# Minibinder mutations against a Puccinia RlpA-like protein

The target is the RlpA-like protein double-psi beta-barrel domain-containing protein from Puccinia.

Target sequence: MISASPIPKHDRLERRYNGMATWFYPKVGACGDTNSKADYIVAMNHAQYGTGELCHKSVVIVNVDSGKSVVATIEDECPECDYGSLDLSPAVFQELGELKTGILPITWDWA

Starting binder, an 86-residue minibinder: QLSSSVRFTKDGNTLEFEKVGDRLKIYVNGVKVVDVLRSEFDESKLEIHVNKYGATVFYRDPNGNLLVSVKISQDDAEELDDWLDQ

Structure prediction before any mutation:
Amino acid sequence: MISASPIPKHDRLERRYNGMATWFYPKVGACGDTNSKADYIVAMNHAQYGTGELCHKSVVIVNVDSGKSVVATIEDECPECDYGSLDLSPAVFQELGELKTGILPITWDWA
Amino acid sequence: QLSSSVRFTKDGNTLEFEKVGDRLKIYVNGVKVVDVLRSEFDESKLEIHVNKYGATVFYRDPNGNLLVSVKISQDDAEELDDWLDQ
């Protein structure tokens, strides 16, 4: 029953960003590290990735459908991701849902 | 002269990766689009991205040109990922 009336301050401050989560098979990432599918990493969408100043920062990600959450580290850039969307390692995505689902609605913020 | 390859076909498109000696080659629909020394292959330019419709393999040259953009099944993406780690 979230209404269109003024959003409580709590909702505006909980998570700064929203979008979709997809997943990928990690290799050498844009931040320079080599990662595997078991590492808890995120590829940041192109618009927010910038020139790499966000590398190694942590985010908290929430699946809006289930309320499940996970913390992960930015290690890569996702050129095909829209602003607010994230590409997740399999380990991170599996904390939020099943891999075969392929895409999840998320909110996220800095950890 | 050792060689290893994987080949995937989906929706009429074929993607093949081949290791021959010290070289890595990538073919799209039978056309060789990448042929580099394995030691010089930039893995940060190869992406295996997955959504609800399956997987897409992307590869860009150093100038940012998209040389590979091919859909494969999610199961085949797992096979490719494993093969690349060998």

Every structure and change in binding described here is a computed prediction, not a measurement.

## The binder's loops

Q: Would you expect K52R to help the starting binder engage the target?

A: No, it is predicted to hinder engagement. The binder's Lys52 sits in a loop and rests against the target's Ile103. Arginine keeps the positive charge, yet this variant cannot be placed reliably on the target. Its broader tip may fit poorly beside that hydrophobic neighbor. The starting design remains the parent, the sequence on which the next mutation is made.

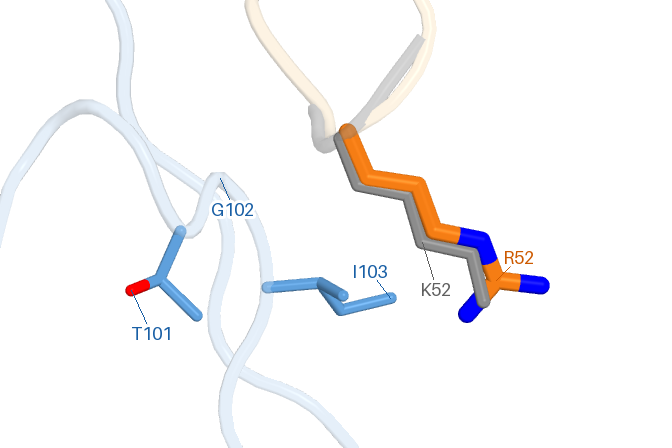
K52R near the target's Thr101, Gly102 and Ile103, with the old side chain in gray, the new one in orange and target residues in blue. The close-ups each come from a single predicted structure, whose polar contacts are dashed; the text follows the consensus of the predictions, so the two can differ.

Q: How does predicted affinity change with K52G?

A: It rises. Glycine only grazes the target's Thr101, Gly102 and Ile103, while elsewhere the binder's Glu43 gains contact with the target's Lys27. Since arginine hurts and glycine helps, a long, charged side chain seems to be a burden here, and removing it may let the loop settle. K52G joins the parent.

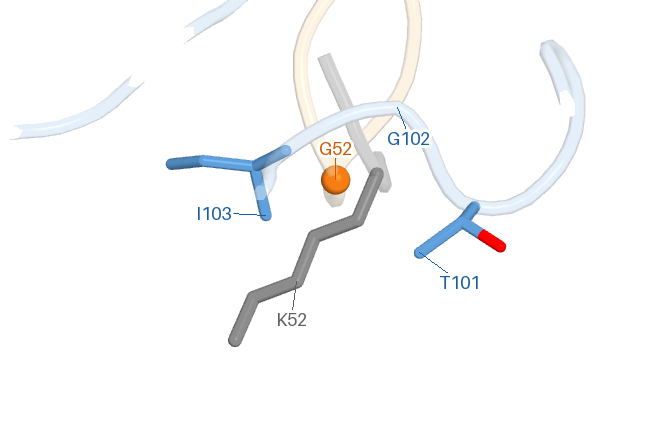
K52G beside the target's Thr101, Gly102 and Ile103.

Q: Is the binder predicted to be worse than the parent after S44E?

A: Yes, much worse. The binder's Ser44, another loop residue, lies against the target's Val28. With glutamate there, no dependable model of the complex emerges. Pressing a larger, charged group against valine is plausibly costly, so serine stays.

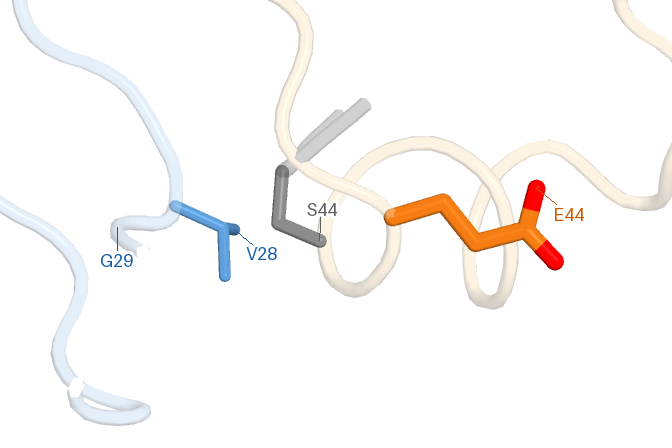
S44E with the target's Val28 and Gly29.

## Along the fifth strand

Q: Which label fits the prediction for H49Y: beneficial, detrimental or neutral?

A: Detrimental, and strongly so. His49, on the binder's fifth strand, touches the target's Thr22 and hydrogen-bonds to its Asp87. The tyrosine variant has no trustworthy bound arrangement. A longer, rigid ring may be unable to fit while preserving the bond to the aspartate. The parent is unchanged.

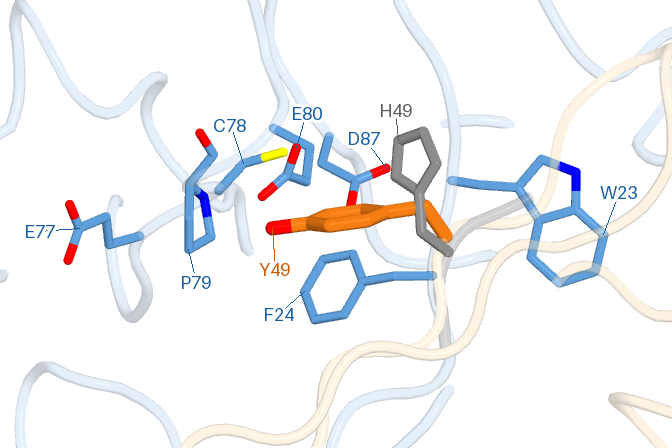
H49Y laid onto the earlier design's pose, near the target's Trp23, Phe24, Glu80 and Asp87.

Q: Is H49R a neutral change as far as predicted binding goes?

A: No, it is highly beneficial. Where histidine touched the target's Thr22 and bonded to Asp87, arginine hydrogen-bonds to Thr22 and the backbone of Glu80, and lies against Cys78, Cys81 and Asp87. A flexible, positively charged hydrogen-bond donor appears well matched to this acidic area. H49R is carried forward.

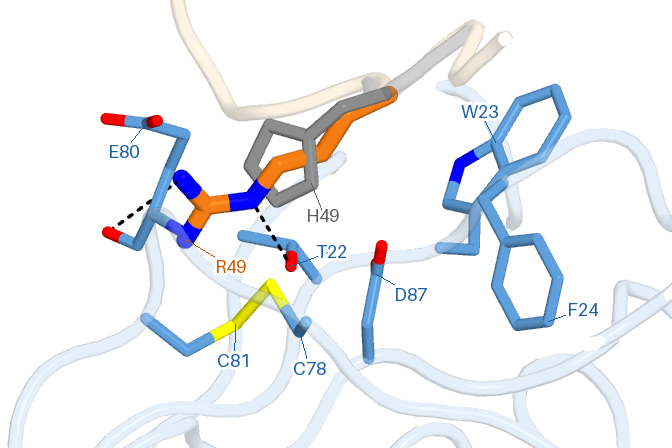
H49R among the target's Thr22, Cys78, Glu80, Cys81 and Asp87.

Q: How does the E47R variant fare against the parent?

A: It is predicted to fare better. On the same strand, the binder's Glu47 holds a negative charge close to the target's Asp87. Arginine replaces that likely repulsion with salt bridges to the target's Asp76, Glu80 and Asp87, hydrogen-bonds to the Glu77 backbone and leans on Cys78 and Pro79.

The binder's Arg49 trades its bond to the Glu80 backbone for simple contact with that residue, and its Val50 loses touch with the target's Tyr25. The improved charge match seems to outweigh these shifts, and E47R enters the parent.

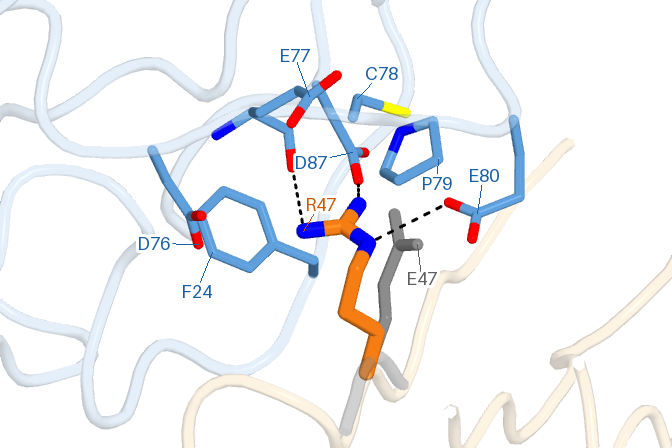
E47R with the target's Asp76, Glu77, Cys78, Pro79, Glu80 and Asp87.

Q: Would you expect V50G to help the binder engage the target?

A: No, the prediction is that it hinders engagement. The binder's Val50 pairs backbone to backbone with the target's Trp23 and also nestles against it. Glycine keeps the hydrogen bond but gives up the hydrophobic contact, and may loosen the strand.

In the binder's helix, Ala77 loses contact with the target's Tyr25 and Glu78 loses a hydrogen bond to it. A new salt bridge from the binder's Asp82 to the target's Lys37 apparently cannot compensate. Valine stays.

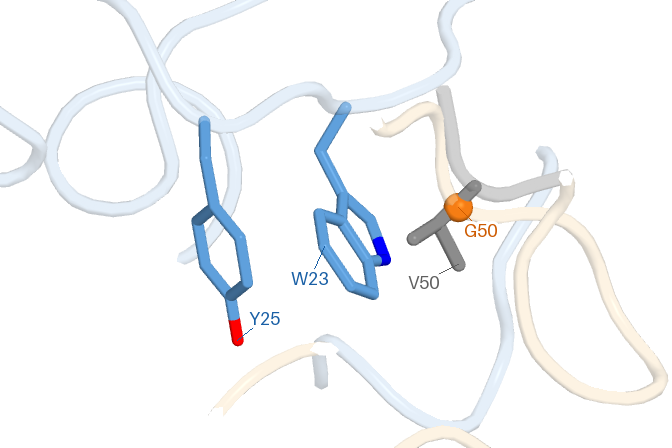
V50G beside the target's Trp23 and Tyr25.

## The helix and the sheet

Q: What happens to predicted affinity with E78N?

A: It holds steady. Glu78, in the binder's helix, hydrogen-bonds to the target's Tyr25 and forms a salt bridge with its Lys37. The shorter, uncharged asparagine keeps the contact and backbone hydrogen bond with Tyr25 but loses the side-chain bond and the bridge. Those links seem dispensable, perhaps because water can replace them. With no gain, the parent keeps Glu78.

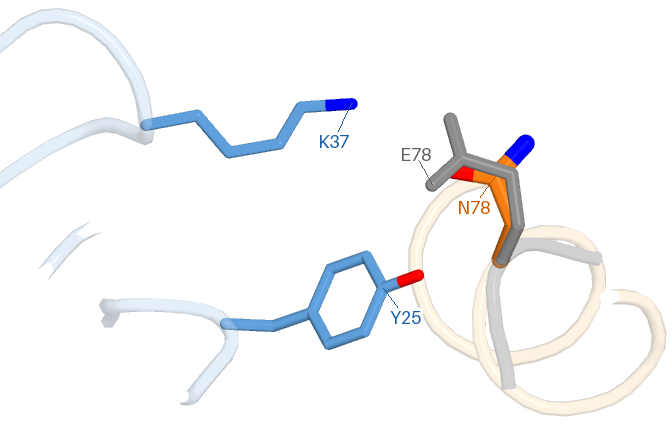
E78N with the target's Tyr25 and Lys37.

Q: Does F58S make a worse binder than the parent?

A: No, it is modelled to bind about the same. Phe58, on the binder's sixth strand, lies against the target's Glu80, and serine offers a hydrogen bond to it instead. Meanwhile the binder's Arg47 loses its Pro79 contact and Glu80 salt bridge, and Arg49 also lets go of Glu80. The gain and losses may cancel, or these contacts may matter little. The mutation is not kept.

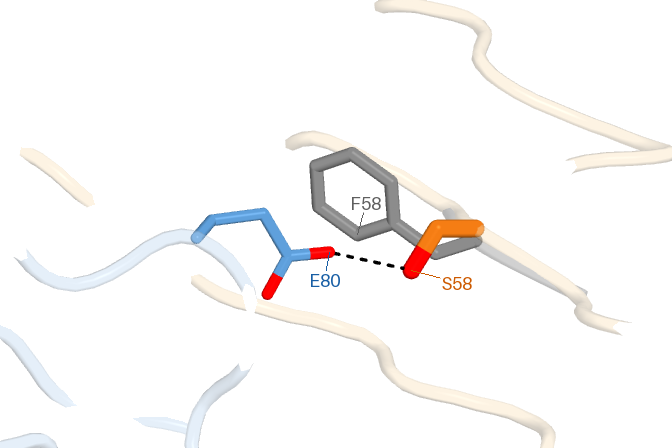
F58S next to the target's Glu80.

Q: Is R49I predicted to be beneficial, detrimental or neutral?

A: Severely detrimental. Back on the fifth strand, the binder's Arg49 now hydrogen-bonds to the target's Thr22, forms a salt bridge with Asp87 and touches Cys78 and Glu80. With isoleucine, the complex can no longer be modelled convincingly. Isoleucine suits strands in general, but its hydrocarbon side chain has nothing to offer these polar partners, which probably explains the drop. Arginine stays.

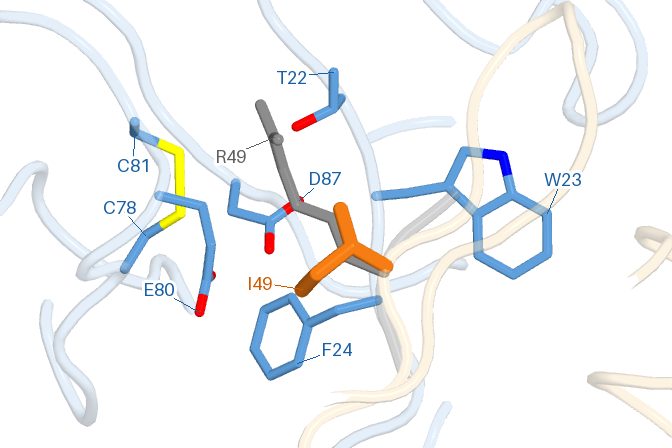
R49I superimposed on the earlier design's pose, near the target's Thr22, Cys78, Glu80 and Asp87.

Q: Is A77Q neutral for predicted binding?

A: No, it is very detrimental. The binder's Ala77 sits in the helix, against the target's Tyr25. Glutamine touches both Tyr25 and Trp23, and the binder's Arg49 regains its bond to the Glu80 backbone. However, the binder's Ile48 loses contact with Tyr25, Glu78 loses a hydrogen bond to it, and Arg49 leaves the target's Cys78.

The larger side chain seems to wedge into a snug spot and disturb its neighbors, a reminder that touching more of the target need not help. Alanine is retained.

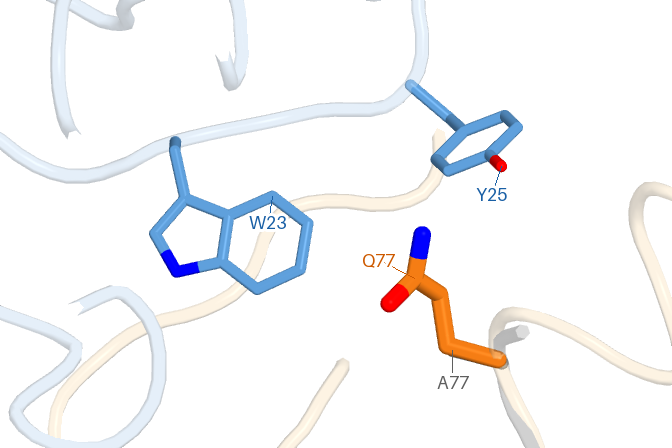
A77Q with the target's Trp23 and Tyr25.

Q: How does the R60L variant compare with the parent?

A: It is expected to fare worse. Arg60, on the binder's sixth strand, rests on the target's Pro79 and forms a salt bridge with Glu80. Leucine only brushes Pro79 and cannot make the bridge. Losing both reach and positive charge beside an acidic surface is the likely cost, and the parent keeps Arg60.

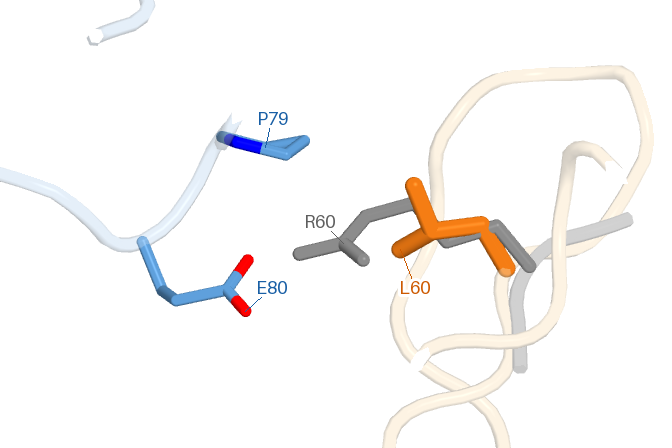
R60L near the target's Pro79 and Glu80.

Q: Should R49Y help the binder engage the target?

A: No, it is predicted to hinder engagement greatly. Tyrosine removes the arginine that bonds to the target's Thr22 and Asp87, and again leaves no credible bound structure. Even with the binder's Arg47 now nearby, this strand position rejects it. Histidine and arginine can both donate hydrogen bonds through nitrogen and carry positive charge, and tyrosine's hydroxyl seems a poor substitute. The parent stands.

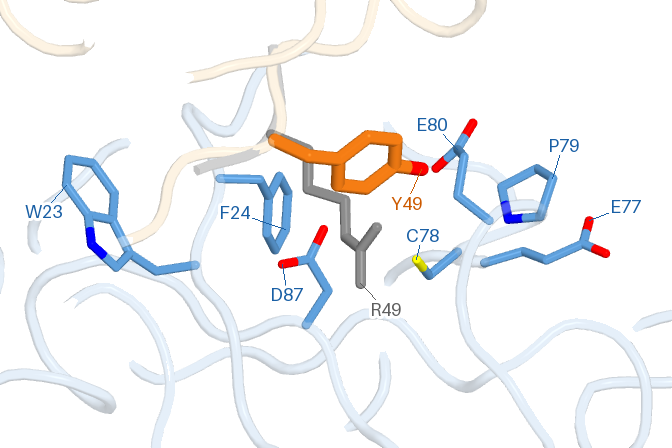
R49Y placed on the earlier design's pose, near the target's Cys78, Pro79, Glu80 and Asp87.

Q: What is the change in predicted affinity from D75N?

A: Essentially none. Position 75 is in the binder's helix, and neither aspartate nor asparagine makes a lasting contact with the target. Removing a charge that has no partner would be expected to do little. Asp75 stays.

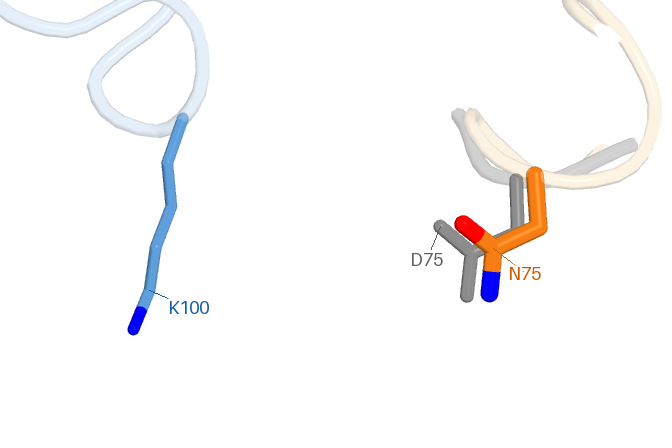
D75N shown with the target's Lys100.

Q: Is the D81N variant a worse binder than the parent?

A: No, its computed binding is about the same. Further along the helix, the binder's Asp81 lies against the target's Tyr25 and forms a salt bridge with Lys27. Asparagine keeps the Tyr25 contact and hydrogen-bonds to Lys27, though the binder's Ala77 slips away from Tyr25. A polar group of similar shape appears sufficient, but brings no advantage, so it is not adopted.

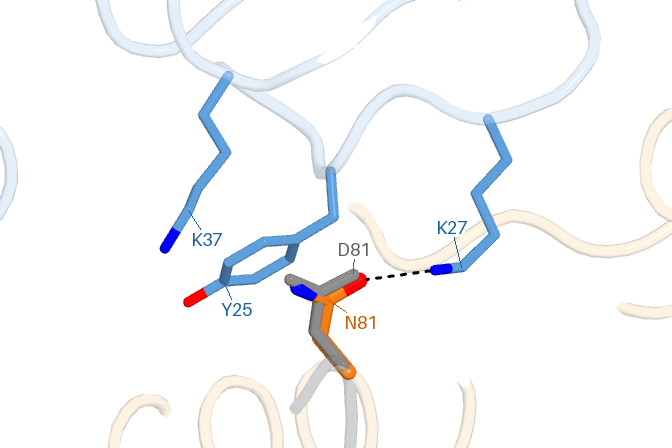
D81N with the target's Tyr25, Lys27 and Lys37.

## Facing the target's acidic patch

Q: Which label does the prediction give F58Y: beneficial, detrimental or neutral?

A: Neutral. On the binder's sixth strand, tyrosine lies against the target's Glu80 just as phenylalanine does, and its hydroxyl gains no bond to the target. The binder's Gln74 loses contact with the target's Trp23, without apparent cost. Together with the serine variant, this suggests a tolerant position. Phe58 remains.

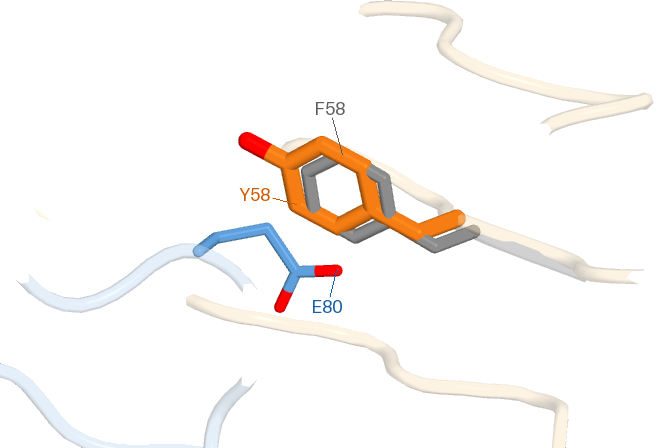
F58Y beside the target's Glu80.

Q: Is R47D a neutral change for predicted binding?

A: No, it is sharply detrimental. The binder's Arg47 reaches from the fifth strand to the target's Asp76, Glu80 and Asp87. Aspartate loses those salt bridges, along with the links to Glu77, Cys78 and Pro79, and puts a negative charge near Asp76. The binder's Arg49 also loses a contact with the target's Thr22, while its Leu46 gains one with Lys27. As with the original glutamate, repulsion between like charges probably contributes. Arg47 is kept.

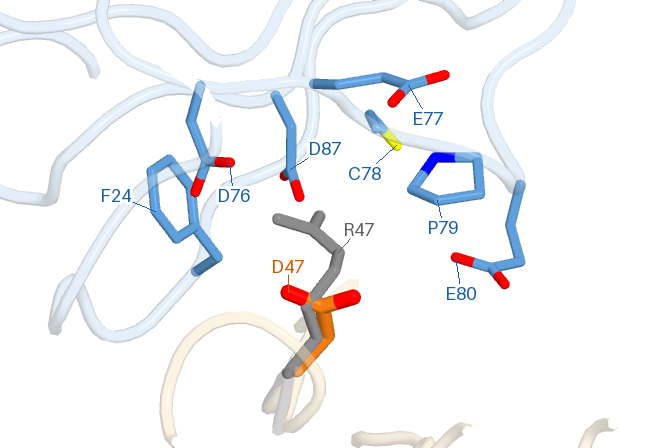
R47D with the target's Asp76, Glu77, Glu80 and Asp87.

## The whole interface

The best design carries K52G, H49R and E47R. It is predicted to bind far better than the starting design, and its interface is modelled with confidence.

Final binder: QLSSSVRFTKDGNTLEFEKVGDRLKIYVNGVKVVDVLRSEFDESKLRIRVNGYGATVFYRDPNGNLLVSVKISQDDAEELDDWLDQ

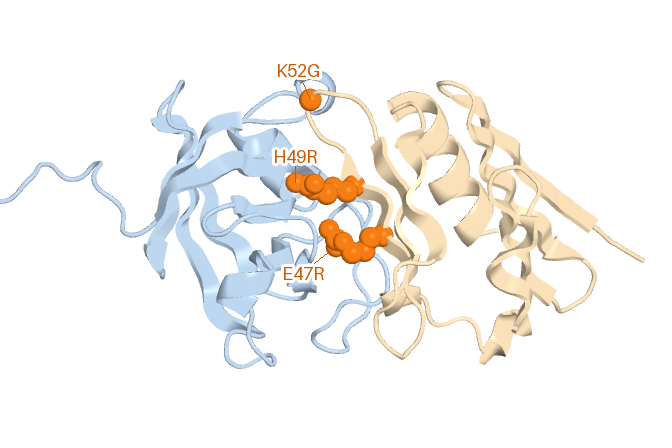
The final complex, with the target in pale blue, the binder in pale orange and the side chains that differ from the start as orange spheres.

The predictions favor a binder whose strand pairs with the target's backbone, Ile48 with Tyr25 and Val50 with Trp23, while presenting positive charge to the target's Asp76, Glu80 and Asp87. Arginine is the preferred side chain at binder positions 47 and 49, supported by Arg60. Avoid acids at 47, tyrosine or isoleucine at 49, and leucine at 60.

Elsewhere, size and fit seem to matter. The predictions favor valine over glycine at binder position 50, a small alanine at 77 against the target's Tyr25, serine over glutamate at 44 beside its Val28, and glycine over lysine or arginine at 52 near its Ile103. Binder positions 58, 75, 78 and 81 tolerate the substitutions tried, and the helix's salt bridges from 78 and 81 to the target's lysines each appear optional.